# Side-chain edits to a minibinder against a DUF7716 domain-containing protein

The target is a DUF7716 domain-containing protein from Gammaproteobacteria, and the sequence here may be one domain of it. Its site spans helices, strands and loops, mixing many acidic side chains with aromatic and small polar ones.

Target sequence: MKKMQGFTNLFSTVNSHTDNDWVYTKMDKWEEEPGNAIFYLISEEEIDDLEEDDKTVENSAGELIPKSLEKENVETWLDVQTLQAIFEVIQKKVTAPDNDILIRAINHYREYDDFMEG

Starting binder, 93 residues: SIPPGISEEEFERRKEKLIEDLIALARKYREAMKSGEELSKREKLTIRIAIKKRVHKLIKFIGNPNSVKIQMAVGRSILSGKIDKAFILSLLR

Modelled complex:
Amino acid sequence: MKKMQGFTNLFSTVNSHTDNDWVYTKMDKWEEEPGNAIFYLISEEEIDDLEEDDKTVENSAGELIPKSLEKENVETWLDVQTLQAIFEVIQKKVTAPDNDILIRAINHYREYDDFMEG
Amino acid sequence: SIPPGISEEEFERRKEKLIEDLIALARKYREAMKSGEELSKREKLTIRIAIKKRVHKLIKFIGNPNSVKIQMAVGRSILSGKIDKAFILSLLR
Repeated sequence: MKKMQGFTNLFSTVNSHTDNDWVYTKMDKWEEEPGNAIFYLISEEEIDDLEEDDKTVENSAGELIPKSLEKENVETWLDVQTLQAIFEVIQKKVTAPDNDILIRAINHYREYDDFMEG
Repeated sequence: SIPPGISEEEFERRKEKLIEDLIALARKYREAMKSGEELSKREKLTIRIAIKKRVHKLIKFIGNPNSVKIQMAVGRSILSGKIDKAFILSLLR
């Protein structure tokens, strides 16, 4: 499990990550202050191993999360491959995109299951 | 490609079960949305993520590189009512 503080750290970590793992976040914080949100990169294998050891809990959305993250009530946000695809689409049309356009692209994708075309 | 230690028959059986479980989940959530209940934007997103996680398991099992395109297609068709075995198989080709 890898913790990423802030959107800039998420962006750099995701761009170098090779496995298609899931990213979790506190959804209220993402909605309120996306640039300062906290993200967790967690594989399905890690969740399965924790479940075997009785170290998972259900969050308020009914999904299994690590017990260590219970108080944060993290939820599944996006997988790595989807994030990389979102960033790639924007980077083809906008030189050196800032966090604001990338965040808008993520929110567009999560709303419509389609890419924002710059 | 077939995972190591699994026969072709066992691979196809597991693939079919994953597809059937995905379809059952998608239909269950679609039936809930059709019941006349107004689901919040957050609740609709939670349902879509649960389905996408099932798609992710299927894609990982079969080794298909087109995860994002398949996830997008499934996500957009949840409300259309066109999720069946033929549709899923067409996406996996």

All structures are predicted, and all changes in binding are a model's estimates rather than measurements.

At the start, binder helix 2 pairs K41, R42, R48, K52 and K53 with target carboxylates and sets H56 among target N20, W22 and E44. On binder helix 3, V68 lies against target Q81, T82 and A85, while M72 and R76 meet the target loop around D113. Every edit is to the binder, and each candidate is built from and compared with the running best.

## Candidate 1: R30P/I78V

R30P/I78V is expected to help, and both edits are carried forward. Neither position 30 in helix 1 nor position 78 in helix 3 contacts the target consistently, before or after. Binder R76 gains packing against target D113, but the contacts offer no direct explanation, and proline is usually unfavorable in a helix.

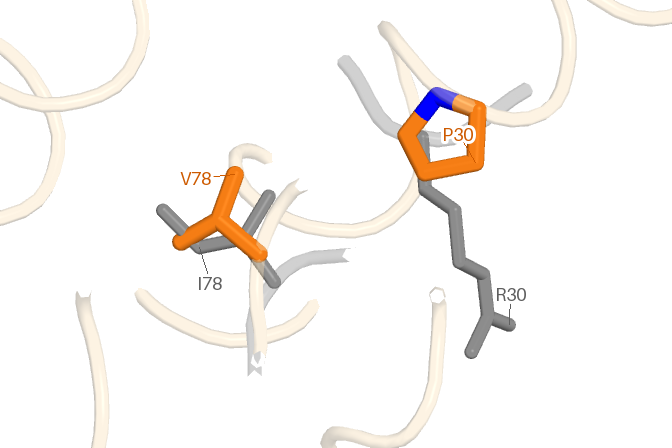
R30P/I78V, with old side chains gray and new ones orange; target residues, blue in close-ups, are too distant to be drawn here. In every panel, a dashed line is a polar contact in that particular model; the text follows the consensus of the predictions, so the two can differ.

## Candidate 2: H56Y/R76V

H56Y/R76V is expected to hurt and is dropped. Tyrosine keeps histidine's hydrogen bond to the target N20 backbone but loses those to the N20 and E44 side chains. Valine only grazes target D113, whose backbone the arginine bonded, and binder M72 loses contact with target D114. Either edit could be responsible.

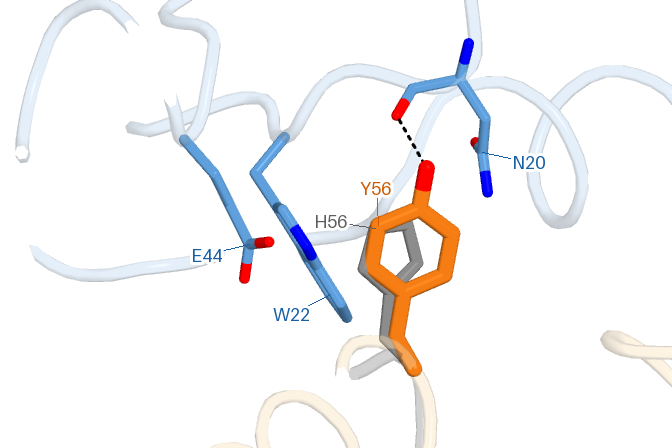
H56Y with target N20, W22 and E44.

## Candidate 3: H56Y/M72W

The pair H56Y/M72W is also expected to hurt. Tyrosine again lacks the side-chain hydrogen bonds. Tryptophan bonds to target D114 and the D113 backbone, but gives up methionine's packing on Y109. Bonds from binder Q71 to target D79 and binder R76 to target D113 disappear, suggesting that the larger ring may unsettle its neighbors. Neither edit is kept.

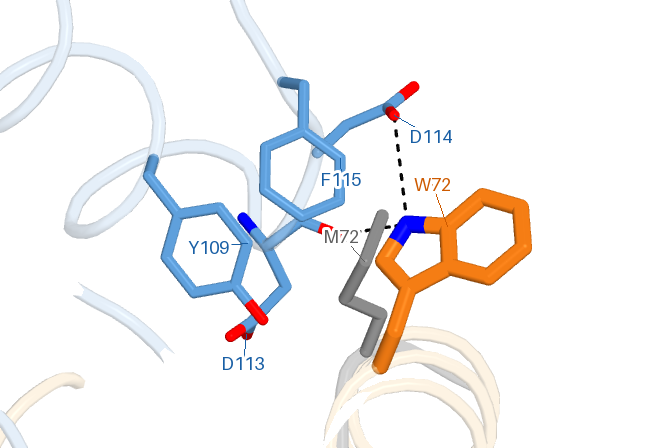
M72W with target Y109, D113, D114 and F115.

## Candidate 4: K41N/T46K

Introducing K41N/T46K in helix 2 is expected to hurt, so the running best stands. Asparagine loses the salt bridge from binder K41 to target E111. The new lysine rests against target A61, which threonine only brushed, but finds no acidic partner. Positive charge probably needs suitable placement even on this acidic surface.

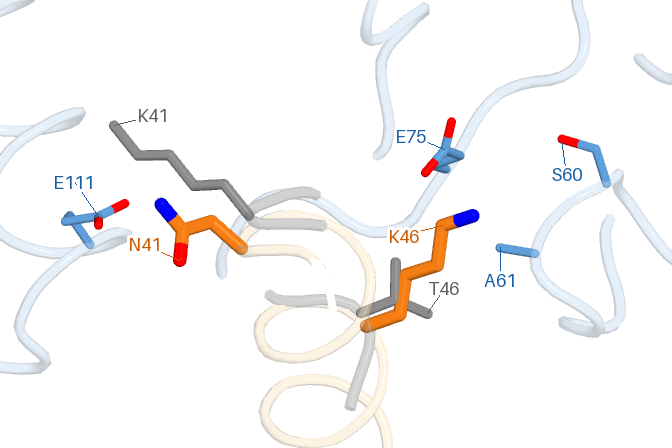
K41N/T46K with target S60, A61, E75 and E111.

## Candidate 5: L45Q/S67Y

L45Q/S67Y is expected to help greatly and becomes the running best. In helix 2, glutamine hydrogen-bonds to the backbone of target R110, a residue leucine scarcely reached. In helix 3, tyrosine turns serine's marginal contact into packing against target N20, D79 and Q81, with a hydrogen bond to D79.

Binder H56 loses its bond to the target N20 side chain, and binder Q71 its bond to target D79. A ring that covers surface while offering a hydroxyl plausibly outweighs these losses, although this candidate cannot separate the two edits.

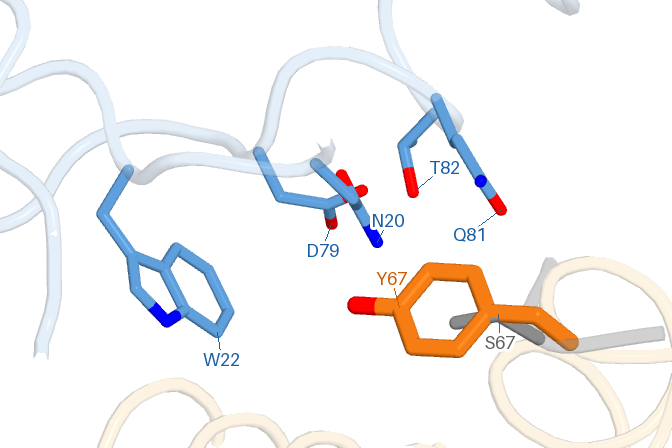
S67Y with target N20, W22, D79, Q81 and T82.

## Candidate 6: I49H/H56V

I49H/H56V, both in helix 2, is expected to hurt greatly and is discarded. Histidine 49 keeps isoleucine's packing on target T76, hydrogen-bonds to it and reaches W22 and W77. Valine 56, however, touches only target W22, with no bonds to N20 or E44. Binder K53 also loses its bonds to target Y24 and T76. The added contacts apparently cannot replace this polar network.

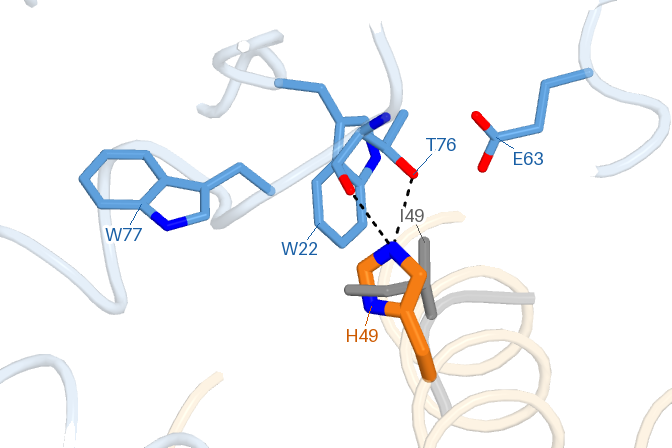
I49H with target W22, E63, T76 and W77.

## Candidate 7: I6M/D21S

I6M/D21S is expected to make little difference and is not retained. Position 6, in a loop, and position 21, in helix 1, have no lasting target contact in either form. Elsewhere, binder K60 gains a salt bridge to target E45 while binder Y67 loses packing on target N20.

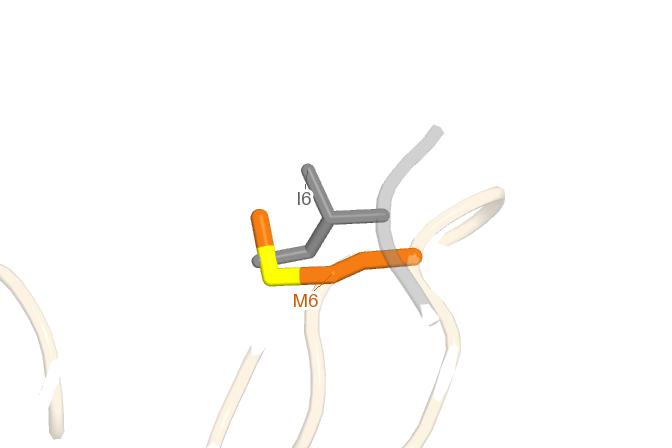
I6M, with no target residue near enough to draw.

## Candidate 8: H56K/Y67K

Together, H56K/Y67K is expected to hurt substantially. Lysine 56 holds the target N20 backbone but, despite its charge, loses histidine's contacts with E44. Lysine 67 makes no stable contact where tyrosine covered target N20, D79 and Q81. Flexible cations seem poor substitutes for these rings, and neither is kept.

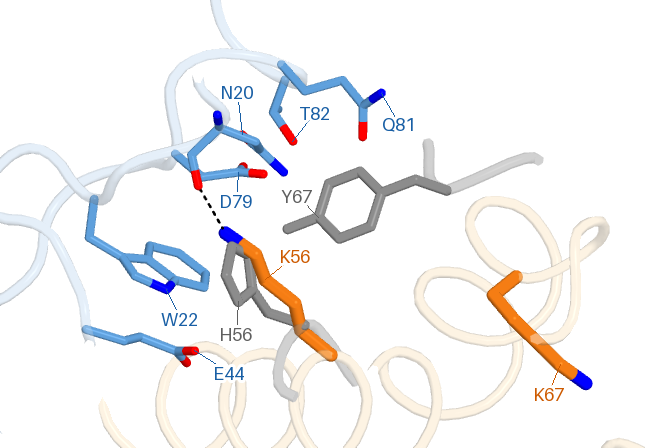
H56K/Y67K with target N20, W22, E44, D79, Q81 and T82.

## Candidate 9: H56F/G75D

H56F/G75D is expected to hurt greatly and is set aside. Phenylalanine lies against target W22 and D79 but cannot form histidine's hydrogen bonds, and binder Y67 loses its bond to target D79. In helix 3, replacing glycine with aspartate puts a negative charge against target D113, probably adding repulsion.

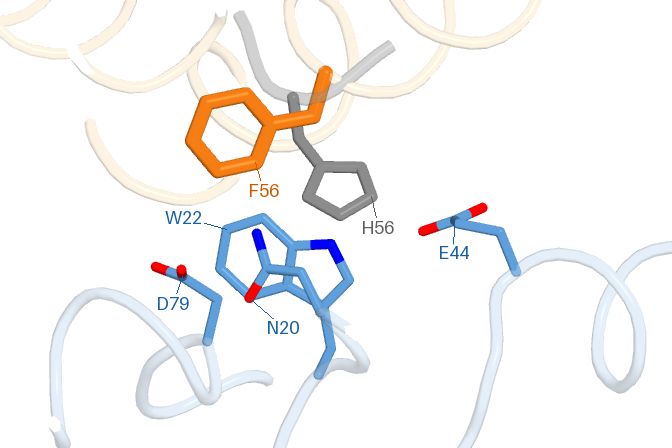
H56F with target N20, W22, E44 and D79.

## Candidate 10: Y67R/R76L

The helix 3 pair Y67R/R76L is expected to hurt severely, leaving the running best unchanged. Arginine 67 trades tyrosine's contacts for a hydrogen bond to target Q81. Leucine 76, short and nonpolar, loses the bond to the target D113 backbone and the salt bridge to D114. The binder also shifts on the target, so the cost may extend beyond these positions.

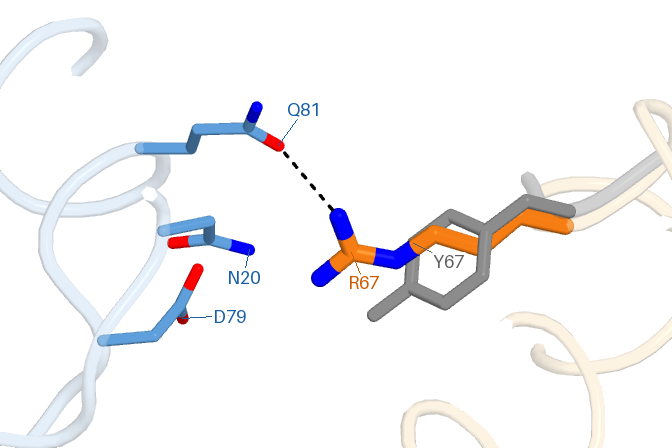
Y67R with target N20, D79 and Q81, the old binder overlaid on the new pose.

## Candidate 11: I49L/Y67E

I49L/Y67E is expected to hurt greatly and is not adopted. Leucine sits against target T76 as isoleucine did. Glutamate bonds to target N20, but loses the ring's packing and brings like charge close to target D79, making it the likelier cause.

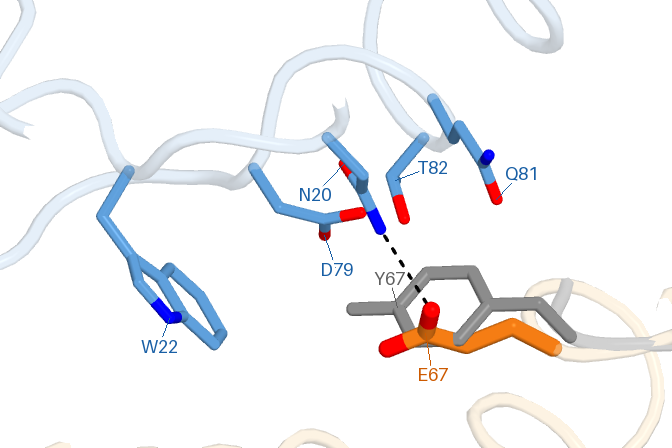
Y67E with target N20, W22, D79, Q81 and T82.

## Candidate 12: H56Y/Y67T

Combining H56Y/Y67T is expected to hurt. Tyrosine 56 still contacts target E44 but no longer hydrogen-bonds to it. Threonine 67 bonds to target Q81, yet seems too short to reproduce tyrosine's packing or its bond to D79. Both edits are dropped.

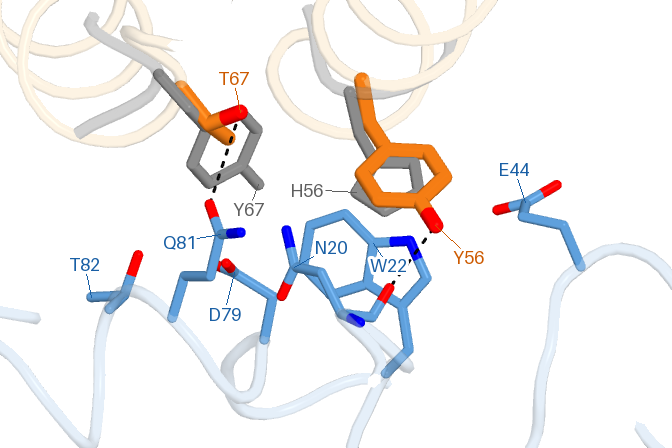
H56Y/Y67T with target N20, W22, E44, D79, Q81 and T82.

## Candidate 13: K41E/Q71R

K41E/Q71R is expected to hurt substantially and is discarded. Arginine 71 gains a salt bridge to target D79 and a hydrogen bond to T82, where glutamine only skimmed W22 and Y109. Glutamate 41 loses lysine's faint contact with target E111, and binder R76 releases the target D113 backbone. The contacts do not readily explain so large a cost, though charge reversal near an acidic surface may contribute.

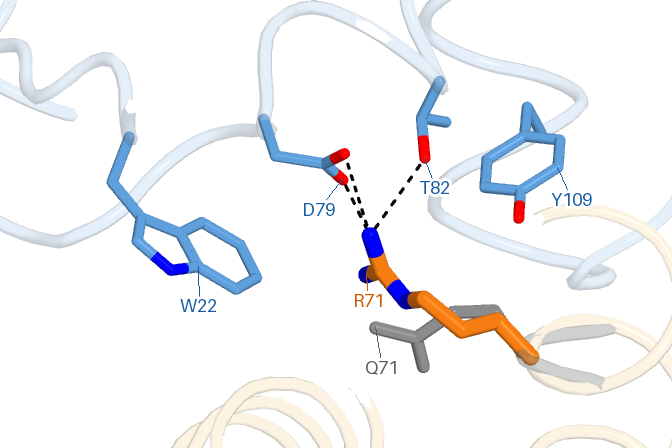
Q71R with target W22, D79, T82 and Y109.

## Candidate 14: K57A/Y67Q

K57A/Y67Q is expected to hurt greatly, and the running best stands. Alanine removes lysine's packing on target E44, although binder K60 now forms a salt bridge there. Glutamine 67 bonds to target N20 but lacks tyrosine's packing and its bond to D79, again suggesting that polarity alone is insufficient.

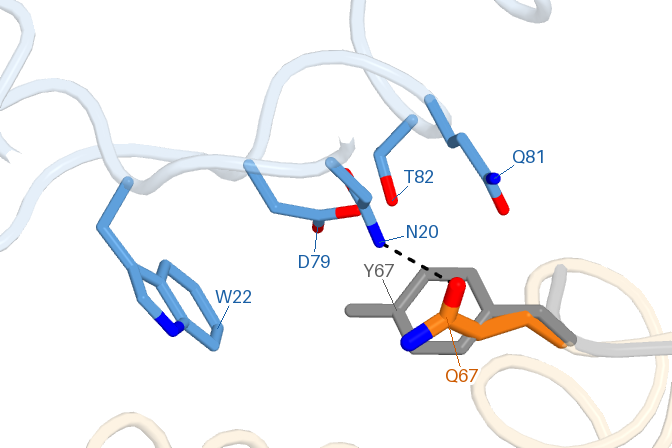
Y67Q with target N20, W22, D79, Q81 and T82.

## Candidate 15: K53W/Q71P

Making K53W/Q71P is expected to hurt. Tryptophan stays against target W22 but loses lysine's hydrogen bonds to Y24 and T76. Proline gives up glutamine's light contacts and may distort helix 3, which would fit the separation of binder Y67 from target D79. Neither edit is carried forward.

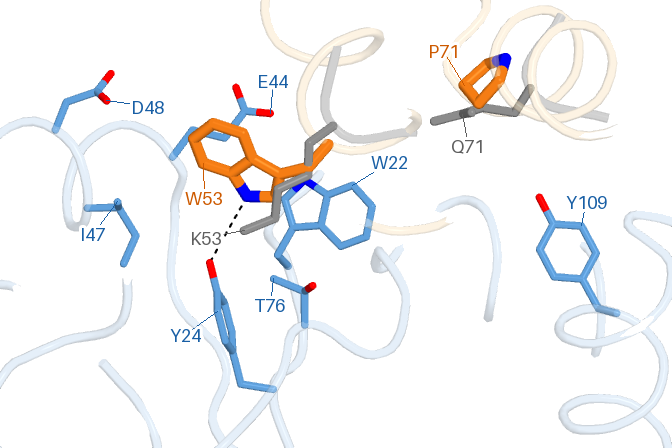
K53W/Q71P with target W22, Y24, E44, I47, D48, T76 and Y109.

## Candidate 16: Q45N/R48N

Q45N/R48N is expected to be roughly neutral and is not retained. The shorter side chains on helix 2 lose hydrogen bonds to the backbone of target R110 and E111, along with the salt bridge to D113. Binder R42 also loses target M27 and D28. These contacts may therefore contribute less than their appearance suggests.

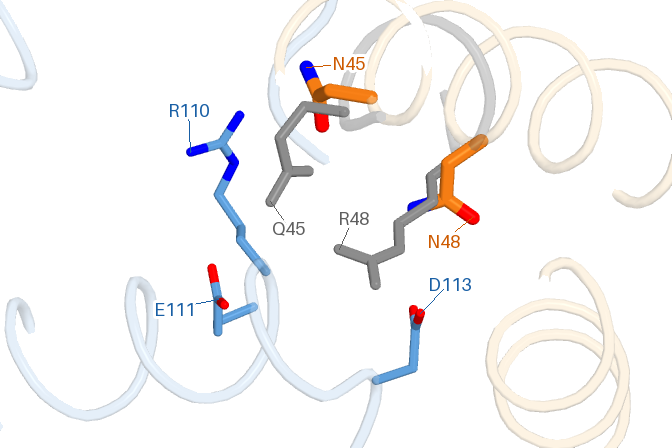
Q45N/R48N with target R110, E111 and D113.

## Final design and what the predictions favor

The overall best is candidate 5, carrying R30P/L45Q/S67Y/I78V. Relative to the start, these edits together are expected to help binding greatly.

Final sequence: SIPPGISEEEFERRKEKLIEDLIALARKYPEAMKSGEELSKREKQTIRIAIKKRVHKLIKFIGNPNYVKIQMAVGRSVLSGKIDKAFILSLLR

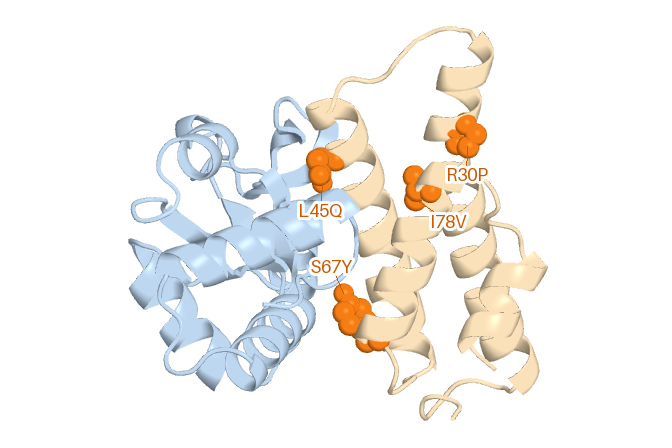
The final complex, with the target pale blue, the binder pale orange and side chains that differ from the start as orange spheres.

The predictions favor tyrosine at binder position 67, covering target N20, D79 and Q81 and hydrogen-bonding to D79. They also favor histidine at 56, which lies against target W22 while bonding to E44 and the N20 backbone. Every candidate replacing either is expected to hurt, though each includes a second edit.

Around these, the favored binder keeps K53 bonded to target Y24 and T76, the nonpolar I49, V68 and M72 for packing, and a long cationic R76 reaching target D113 and D114. Positions 45 and 48 appear more tolerant. The predictions discourage acidic residues at binder positions 41, 67 and 75, bulky substitutions that sacrifice existing hydrogen bonds, and added positive charge that finds no partner.